The target was a LytR/CpsA/Psr regulator C-terminal domain-containing protein from Gemmatimonadota. The site combined strands with neighbouring loops and helical segments, presenting hydrophobic side chains among charged ones.

Target sequence: MRRVALAVITLAVGAAGVWWTWQRLAADQSEFPIPGEGDHVAVEVLNATGIDGLARAITRQLRHRGIDVVYFGTAPTDTLQTTIIAVRGADTAVAGRVRDALGVGRIVIDQDPRLLLDASVLLGRDAAPTGHFSP

The starting binder was a 118-residue nanobody: EVQLQESGGGLVQAGGSLRLSCAASGSISNYNVLGWYRQAPGKQREVVAVIASNDRTRYVDSVKGRFTISRDNAKNTVYLQMNSLKPEDTAVYYCNVRKSFSSPEGEWGKGTLVTVSS

Predicted complex (target, then binder):
Amino acid sequence: MRRVALAVITLAVGAAGVWWTWQRLAADQSEFPIPGEGDHVAVEVLNATGIDGLARAITRQLRHRGIDVVYFGTAPTDTLQTTIIAVRGADTAVAGRVRDALGVGRIVIDQDPRLLLDASVLLGRDAAPTGHFSP
Amino acid sequence: EVQLQESGGGLVQAGGSLRLSCAASGSISNYNVLGWYRQAPGKQREVVAVIASNDRTRYVDSVKGRFTISRDNAKNTVYLQMNSLKPEDTAVYYCNVRKSFSSPEGEWGKGTLVTVSS
């Protein structure tokens, strides 16, 4: 356990150094691919857990699955247990695509077309990976 | 709390261009979603464009390719470049800033009138 934890910490420190350099050299969101406009899903990702780096890590995961994360940041609360996927736009089926890409989440309908957004993802603790975590 | 003042509206012929500015009384870098909205007479206020703190932008379909939202954090100003204007773009234009897409409505400007004549 202690030797595995030290190995994880050493790898994390090395990865953090590279990641920090890349973050400084590139705009946070602009290096990730943007899905095609006609059928992409646009979401925000908010960390409601207090786990440092979770929103950025989940954003990377969602973007690899073709979801356009237009903003990620911190939610006002940090105690959420179950991830919430709130449908914001008219297309309620979009939340299923987000949940499939994320692997967790309870879907709620809370539409506001003025947001120009398909969904808000409020990350709960169920979205945190077990084992190694690279933000 | 920040106060917002729009400017740059006016009368323009169809096909013309205008650039709207929204000057903030303080730093806008603390707000993560900035946007332009419009309200035509007898209609509800509708979203036109939003820009997130990472400079990602979204537009309502009716203005895509014609309007560009931008910001200058050093000047605490949000811009809307409006090209190829149409009579249906006639409205009072408002800027808005808020903490996130899901936050309660943030701070609103007082609006600037844009009139597009045919």
């Amino acid at each position: 356990m202690r030797r595995v934890a030290l190995a994880v910490i050493t790898l994390a420190v090395g990865a953090a150094g590279v990641w920090w350099t890349w973050q400084r050299l590139a705009a946070d969101q602009s290096e990730f691919p943007i899905p095609g406009e006609g059928d992409h899903v646009a979401v925000e990702v908010l960390n409601a857990t207090g786990i440092d780096g979770l929103a950025r890590a989940i954003t990377r995961q969602l973007r690899h699955r073709g979801i356009d994360v237009v903003y990620f940041g911190t939610a006002p609360t940090d105690t959420l247990q179950t991830t919430i996927i709130a449908v914001r736009g008219a297309d309620t089926a979009v939340a299923g695509r987000v949940r499939d890409a994320l692997g967790v989440g309870r879907i709620v309908i809370d539409q506001d077309p003025r947001l120009l957004l398909d969904a808000s993802v409020l990350l709960g603790r169920d979205a945190a990976p077990t084992g190694h975590f690279s933000p | 709390e920040v106060q917002l003042q729009e400017s740059g509206g006016g009368l323009v012929q169809a096909g013309g261009s205008l650039r709207l500015s929204c000057a903030a009384s303080g730093s806008i870098s603390n707000y993560n979603v900035l946007g332009w909205y419009r309200q035509a007479p007898g209609k509800q206020r509708e979203v036109v464009a939003v820009i997130a703190s990472n400079d990602r932008t979204r537009y309502v379909d009716s203005v895509k390719g014609r309007f560009t939202i931008s910001r200058d954090n050093a000047k605490n100003t949000v811009y809307l470049q409006m090209n190829s204007l149409k009579p249906e773009d006639t409205a009072v234009y408002y800027c808005n800033v808020r903490k996130s897409f899901s936050s309660p409505e943030g701070e609103w400007g007082k609006g600037t009138l844009v009139t597009v004549s045919s």

Residues are numbered sequentially along each chain, not by an antibody scheme. Every structure and every effect on binding described here was computed rather than measured.

At the start, the binder's CDR3 placed F101 against target E44, V70, Y71, L115 and L117. Binder S102 hydrogen-bonded to target E44, R88 and S120, and binder E105 paired with target R114. In CDR2, R56 and R58 formed salt bridges with target D68, while N32 in CDR1 met target Y71. Each candidate was made from the best design so far, the incumbent, and compared with it.

The first candidate carried A52S in CDR2. By the model's reckoning, it was a stronger binder than the starting design. Alanine had only grazed target V70 and Y71, and serine still only grazed V70, though binder R58 gained packing against target A42. A hydroxyl offers a hydrogen bond for little extra bulk, but these contacts did not clearly explain the gain. A52S was kept.

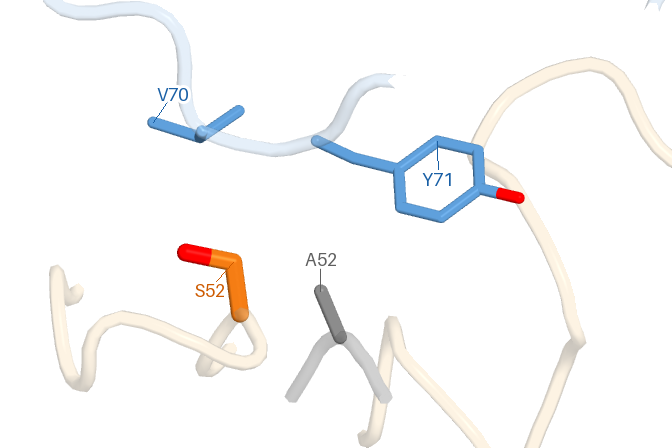
A52S beside target V70 and Y71, with the old side chain in gray, the new one in orange and target residues in blue. Here and below, any dashes link polar atoms that lie close in one sampled model; the description keeps to bonds found in a majority of the models.

Next came N54Q+R58I+F101Y. As I read the prediction, it was a gain for binding. Binder N54 had hardly reached the target, whereas the longer glutamine lay against target Y71 and F72 and hydrogen-bonded to the F72 backbone. Binder I58 packed against target V70 and L116, giving up the bonds that arginine by then made to target D118 and the L116 backbone. Binder Y101 preserved the phenylalanine's contacts. This comparison could not apportion credit, and all three mutations entered the incumbent.

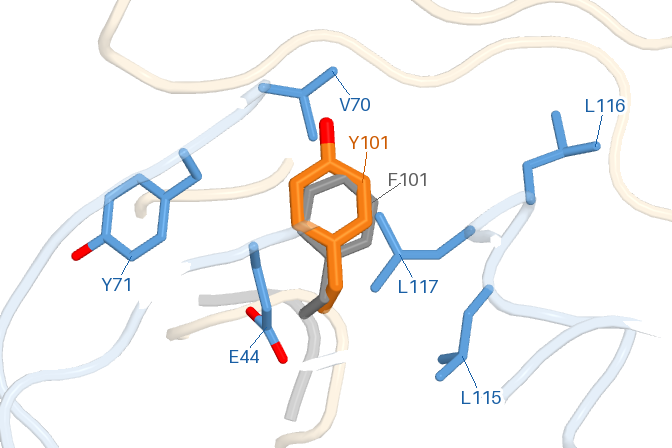
F101Y among target E44, V70, Y71 and L115 to L117.

For Y59F+Y101L+S102P, the computed verdict was greatly reduced binding. The candidate could not be placed reliably on the target. Binder Y59 had only brushed target L116, but binder Y101 and S102 both bonded to target E44 through their backbones. Proline lacks an amide hydrogen and a hydroxyl, and leucine lacks a flat ring, so either could have disturbed that arrangement.

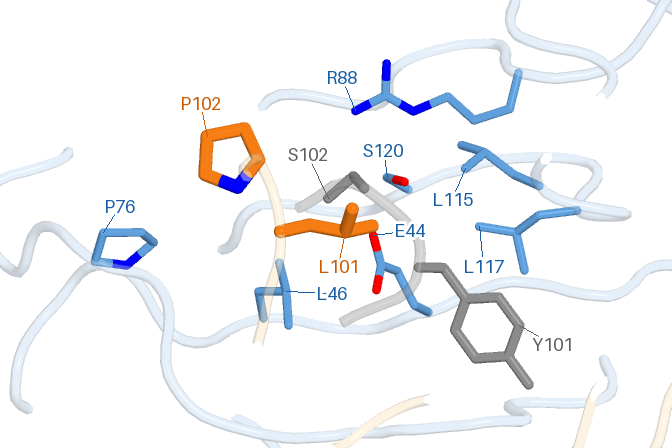
Y101L+S102P laid onto the earlier pose, near target E44, L46, R88 and L117.

The model reckoned N32Y+Y101W a far weaker binder than the incumbent. No dependable pose emerged. Binder N32 had hydrogen-bonded to target Y71, and binder Y101 packed against that same ring. Enlarging both may have crowded the area, though neither mutation was tested alone.

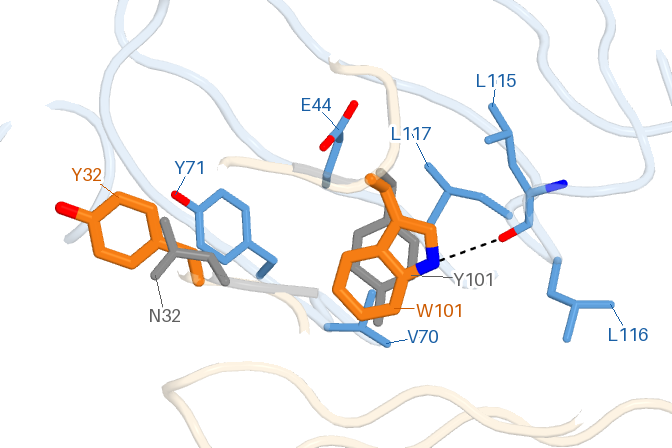
N32Y+Y101W, with target E44, V70, Y71 and L117.

I read the prediction for S53W+R56L as a large loss for binding. Its placement was uncertain, leaving only the old contacts to reason from. Tryptophan added bulk where binder S53 had skimmed target Y71, and leucine could not reproduce the salt bridge from binder R56 to target D68. The pairing left the cause open.

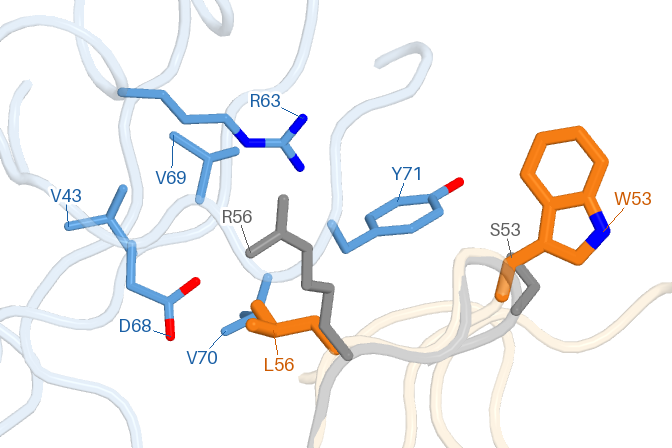
S53W+R56L laid onto the earlier pose, near target R63, D68, V70 and Y71.

The modelled verdict on the reversion Q54N was sharply reduced binding. Asparagine lost the packing against target Y71 and F72 and the hydrogen bond to the F72 backbone, merely brushing target R63 and V70. Both side chains end in an amide, so glutamine's extra methylene probably supplied the necessary reach. This isolated Q54 as a contributor, and it stayed.

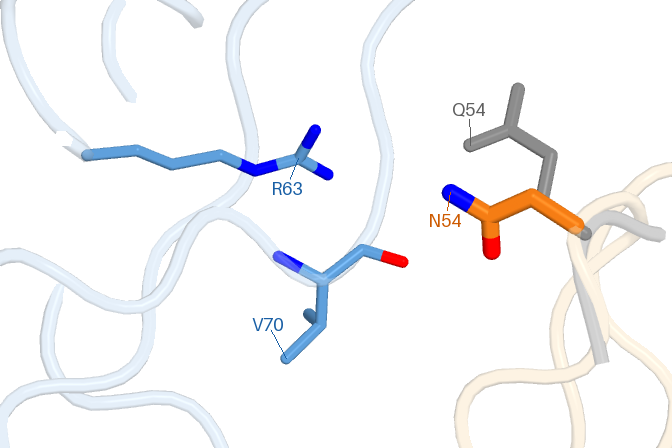
Q54N near target R63 and V70, with the old binder laid onto the new pose.

By the model's reckoning, E105Y in CDR3 made a much weaker binder. Tyrosine packed against target R114 and hydrogen-bonded to its backbone, but glutamate's salt bridge to that residue was gone, as was the packing of binder S52 against target Y71. The new contacts apparently could not replace a complementary charge.

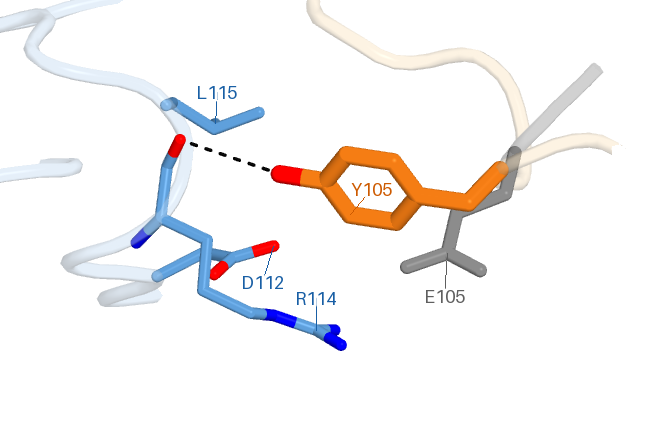
E105Y beside target D112, R114 and L115.

As I saw it, S52L was a heavy predicted loss. In the incumbent, binder S52 hydrogen-bonded to the backbone of target V70 and rested against target Y71. Leucine gave no trustworthy pose. Its side chain cannot make that bond and was probably too large for a position so near the target's backbone.

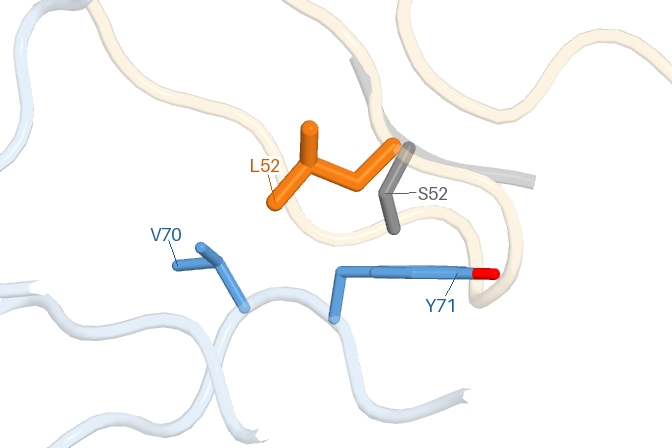
S52L laid onto the earlier pose, beside target V70 and Y71.

The computed verdict on E105P was much reduced binding. The salt bridge to target R114 disappeared, proline found no consistent partner, and the binder shifted. Proline may also have bent the loop, but two dissimilar replacements faring badly suggested that the negative charge mattered in this incumbent.

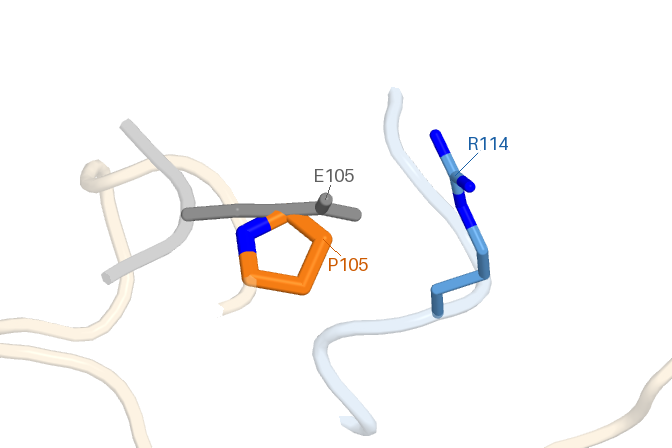
E105P with target R114.

The model rated R56G+S100T+Y101D a far weaker binder. It could not settle on a pose. Glycine removed the side chain that paired with target D68, threonine added a branch next to target Y71, and aspartate replaced an aromatic ring with a negative charge beside target E44. Repulsion there was plausible, but the three effects could not be separated.

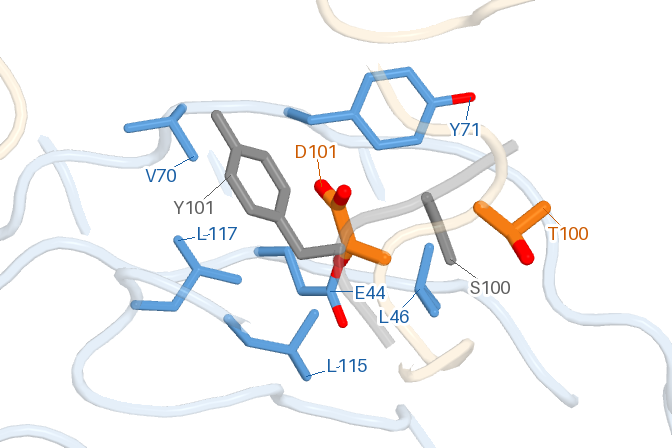
S100T+Y101D among target E44, L46, V70, Y71 and L117.

My reading of Q54G was a large predicted loss for binding. No reliable pose was found, and glycine had no side chain to reach target Y71 and F72. Added flexibility may have contributed, but the result agreed with Q54N that shortening this residue was costly.

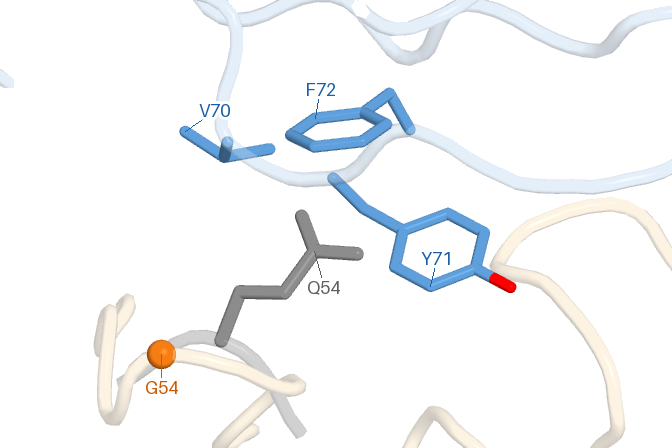
Q54G beside target V70, Y71 and F72.

For N32G+I58R, the predicted verdict was improved binding. Glycine surrendered the hydrogen bond and most contact with target Y71. The restored arginine exchanged packing on target V70 for A42, stayed against target L116 and bonded to its backbone. Elsewhere, binder V50 regained target L116, binder Q54 bonded to target R63, and the backbone of binder K99 bonded to target Y71, although binder S52 and Q54 stopped packing on that ring. Arginine's long stem and polar tip may have suited this mixed surface, or glycine may have let the loops settle. Both mutations were carried forward.

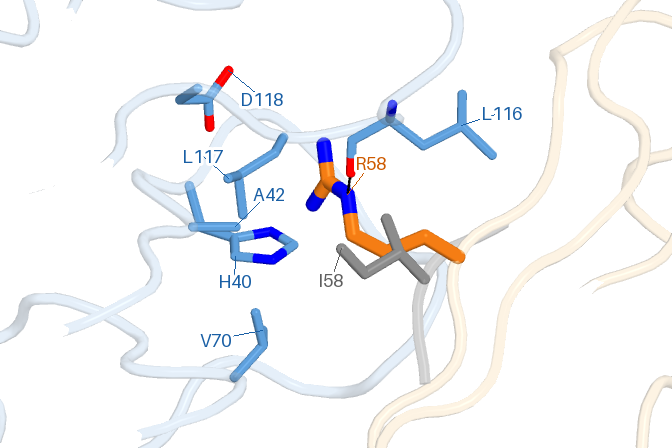
I58R among target H40, A42, V70, L116 and D118.

By the model's reckoning, S100F in CDR3 gave a stronger binder than this incumbent. Serine already lay against target L46 and Y71, and phenylalanine kept both while extending to target P76. The ring probably covered this nonpolar patch better than a small polar side chain could. S100F joined the incumbent.

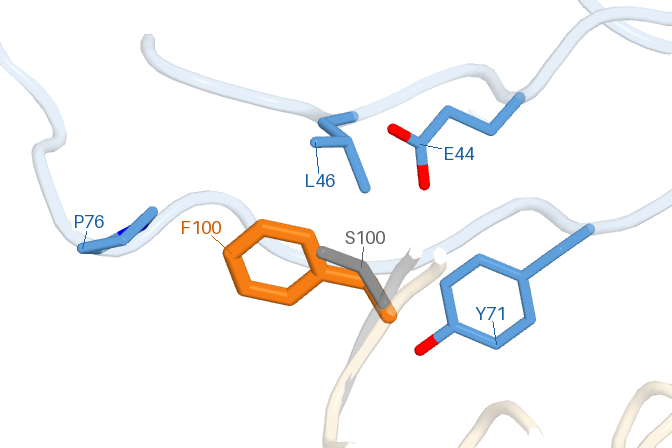
S100F among target E44, L46, Y71 and P76.

The way I saw the prediction, Y59D in CDR2 was a non-event for binding. Tyrosine and aspartate each made only glancing contact with target L116, so even a drastic chemical change apparently had little to disrupt. The incumbent kept Y59.

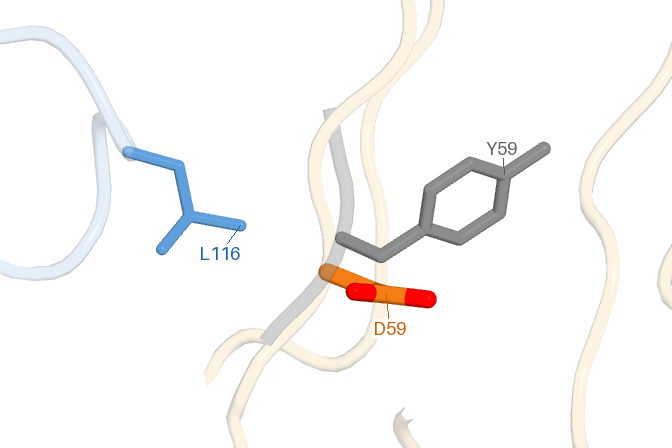
Y59D beside target L116.

The modelled verdict on R56S was essentially unchanged binding. Serine retained packing against target V70 but lost both the salt bridge to target D68 and the like-charge encounter with target R63, which may have offset each other. This cast doubt on the lost salt bridge as the explanation for the earlier candidates containing R56L or R56G. R56 stayed.

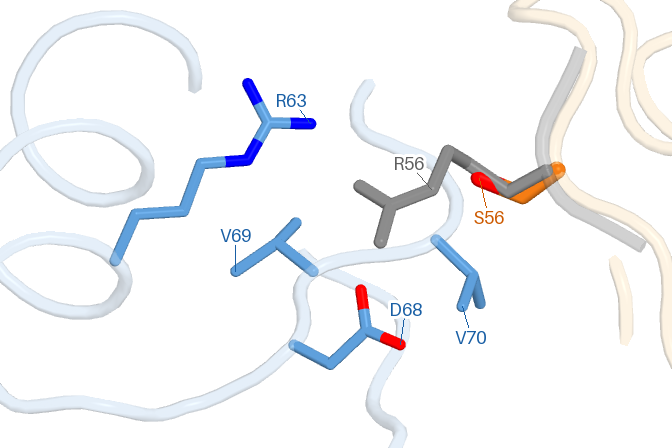
R56S near target R63, D68, V69 and V70.

The model reckoned S102P alone a far weaker binder. Both of serine's hydrogen bonds to target E44 vanished, and the binder moved. Binder Y101 also lost target E44, and binder F100 lost target P76. New contacts, including binder Y37 with target R114, did not compensate, suggesting that S102 helped hold CDR3 in register.

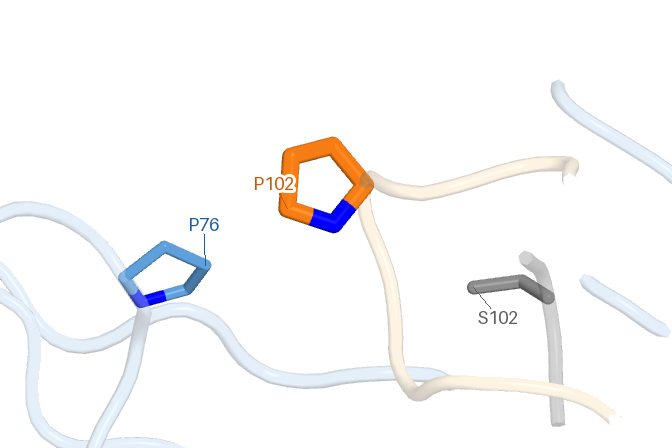
S102P near target P76, with the old binder laid onto the new pose.

I read K99L in CDR3 as making little predicted difference. In this comparison, lysine and leucine both only skirted target Y71, so side-chain identity seemed to matter little. The incumbent was retained.

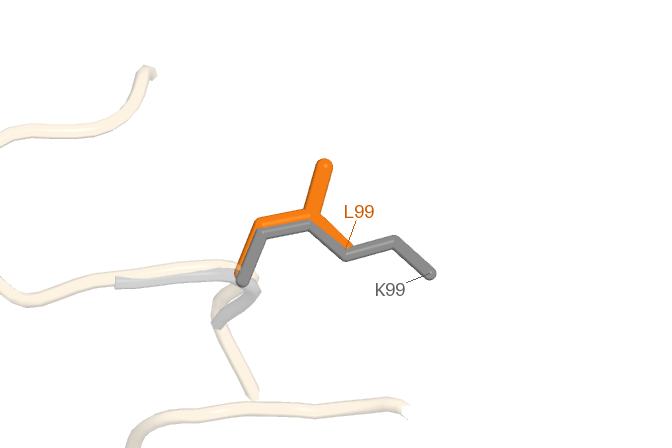
K99L, with no target residue close enough to be drawn.

The best design overall carried N32G+A52S+N54Q+S100F+F101Y, with position 58 back at its original arginine. It was predicted to bind far better than the start, with a confidently modelled interface.

Final sequence: EVQLQESGGGLVQAGGSLRLSCAASGSISNYGVLGWYRQAPGKQREVVAVISSQDRTRYVDSVKGRFTISRDNAKNTVYLQMNSLKPEDTAVYYCNVRKFYSSPEGEWGKGTLVTVSS

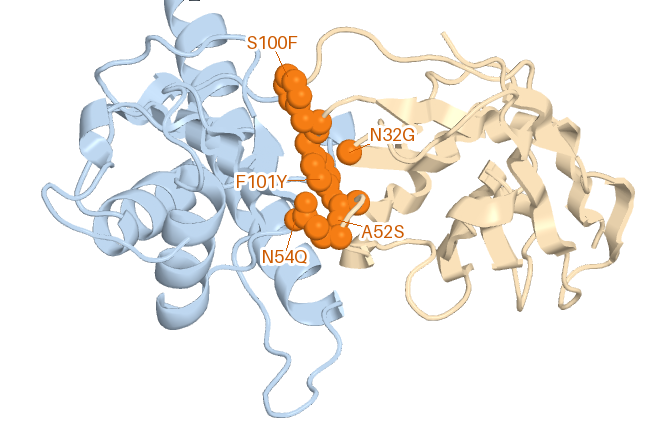
The final complex, with the target in pale blue, the binder in pale orange and side chains that differ from the start as orange spheres.

The predictions favored a binder that covered the target's hydrophobic residues while hydrogen-bonding to its E44 and exposed backbone. In CDR3, that meant phenylalanine at 100 against target L46, Y71 and P76, a tyrosine-sized aromatic at 101 against target V70, Y71 and L117, and serine at 102 bonded to target E44. In CDR2, it meant a small hydroxyl side chain at 52 for the target V70 backbone and glutamine's reach at 54 for target F72. Binder V47, V50 and R58 gathered around target L116, with the arginine also pairing with target D118. Glutamate at binder 105 was preferred when tested, although its salt bridge was not among the final contacts.

The predictions disfavored proline at binder 102 or 105, tyrosine at 105, bulk at 52 and shorter residues at 54. Leucine, tryptophan and aspartate at binder 101 fared poorly too, but were tried only alongside other mutations. Binder positions 56, 59 and 99 each tolerated a very different side chain with little predicted effect.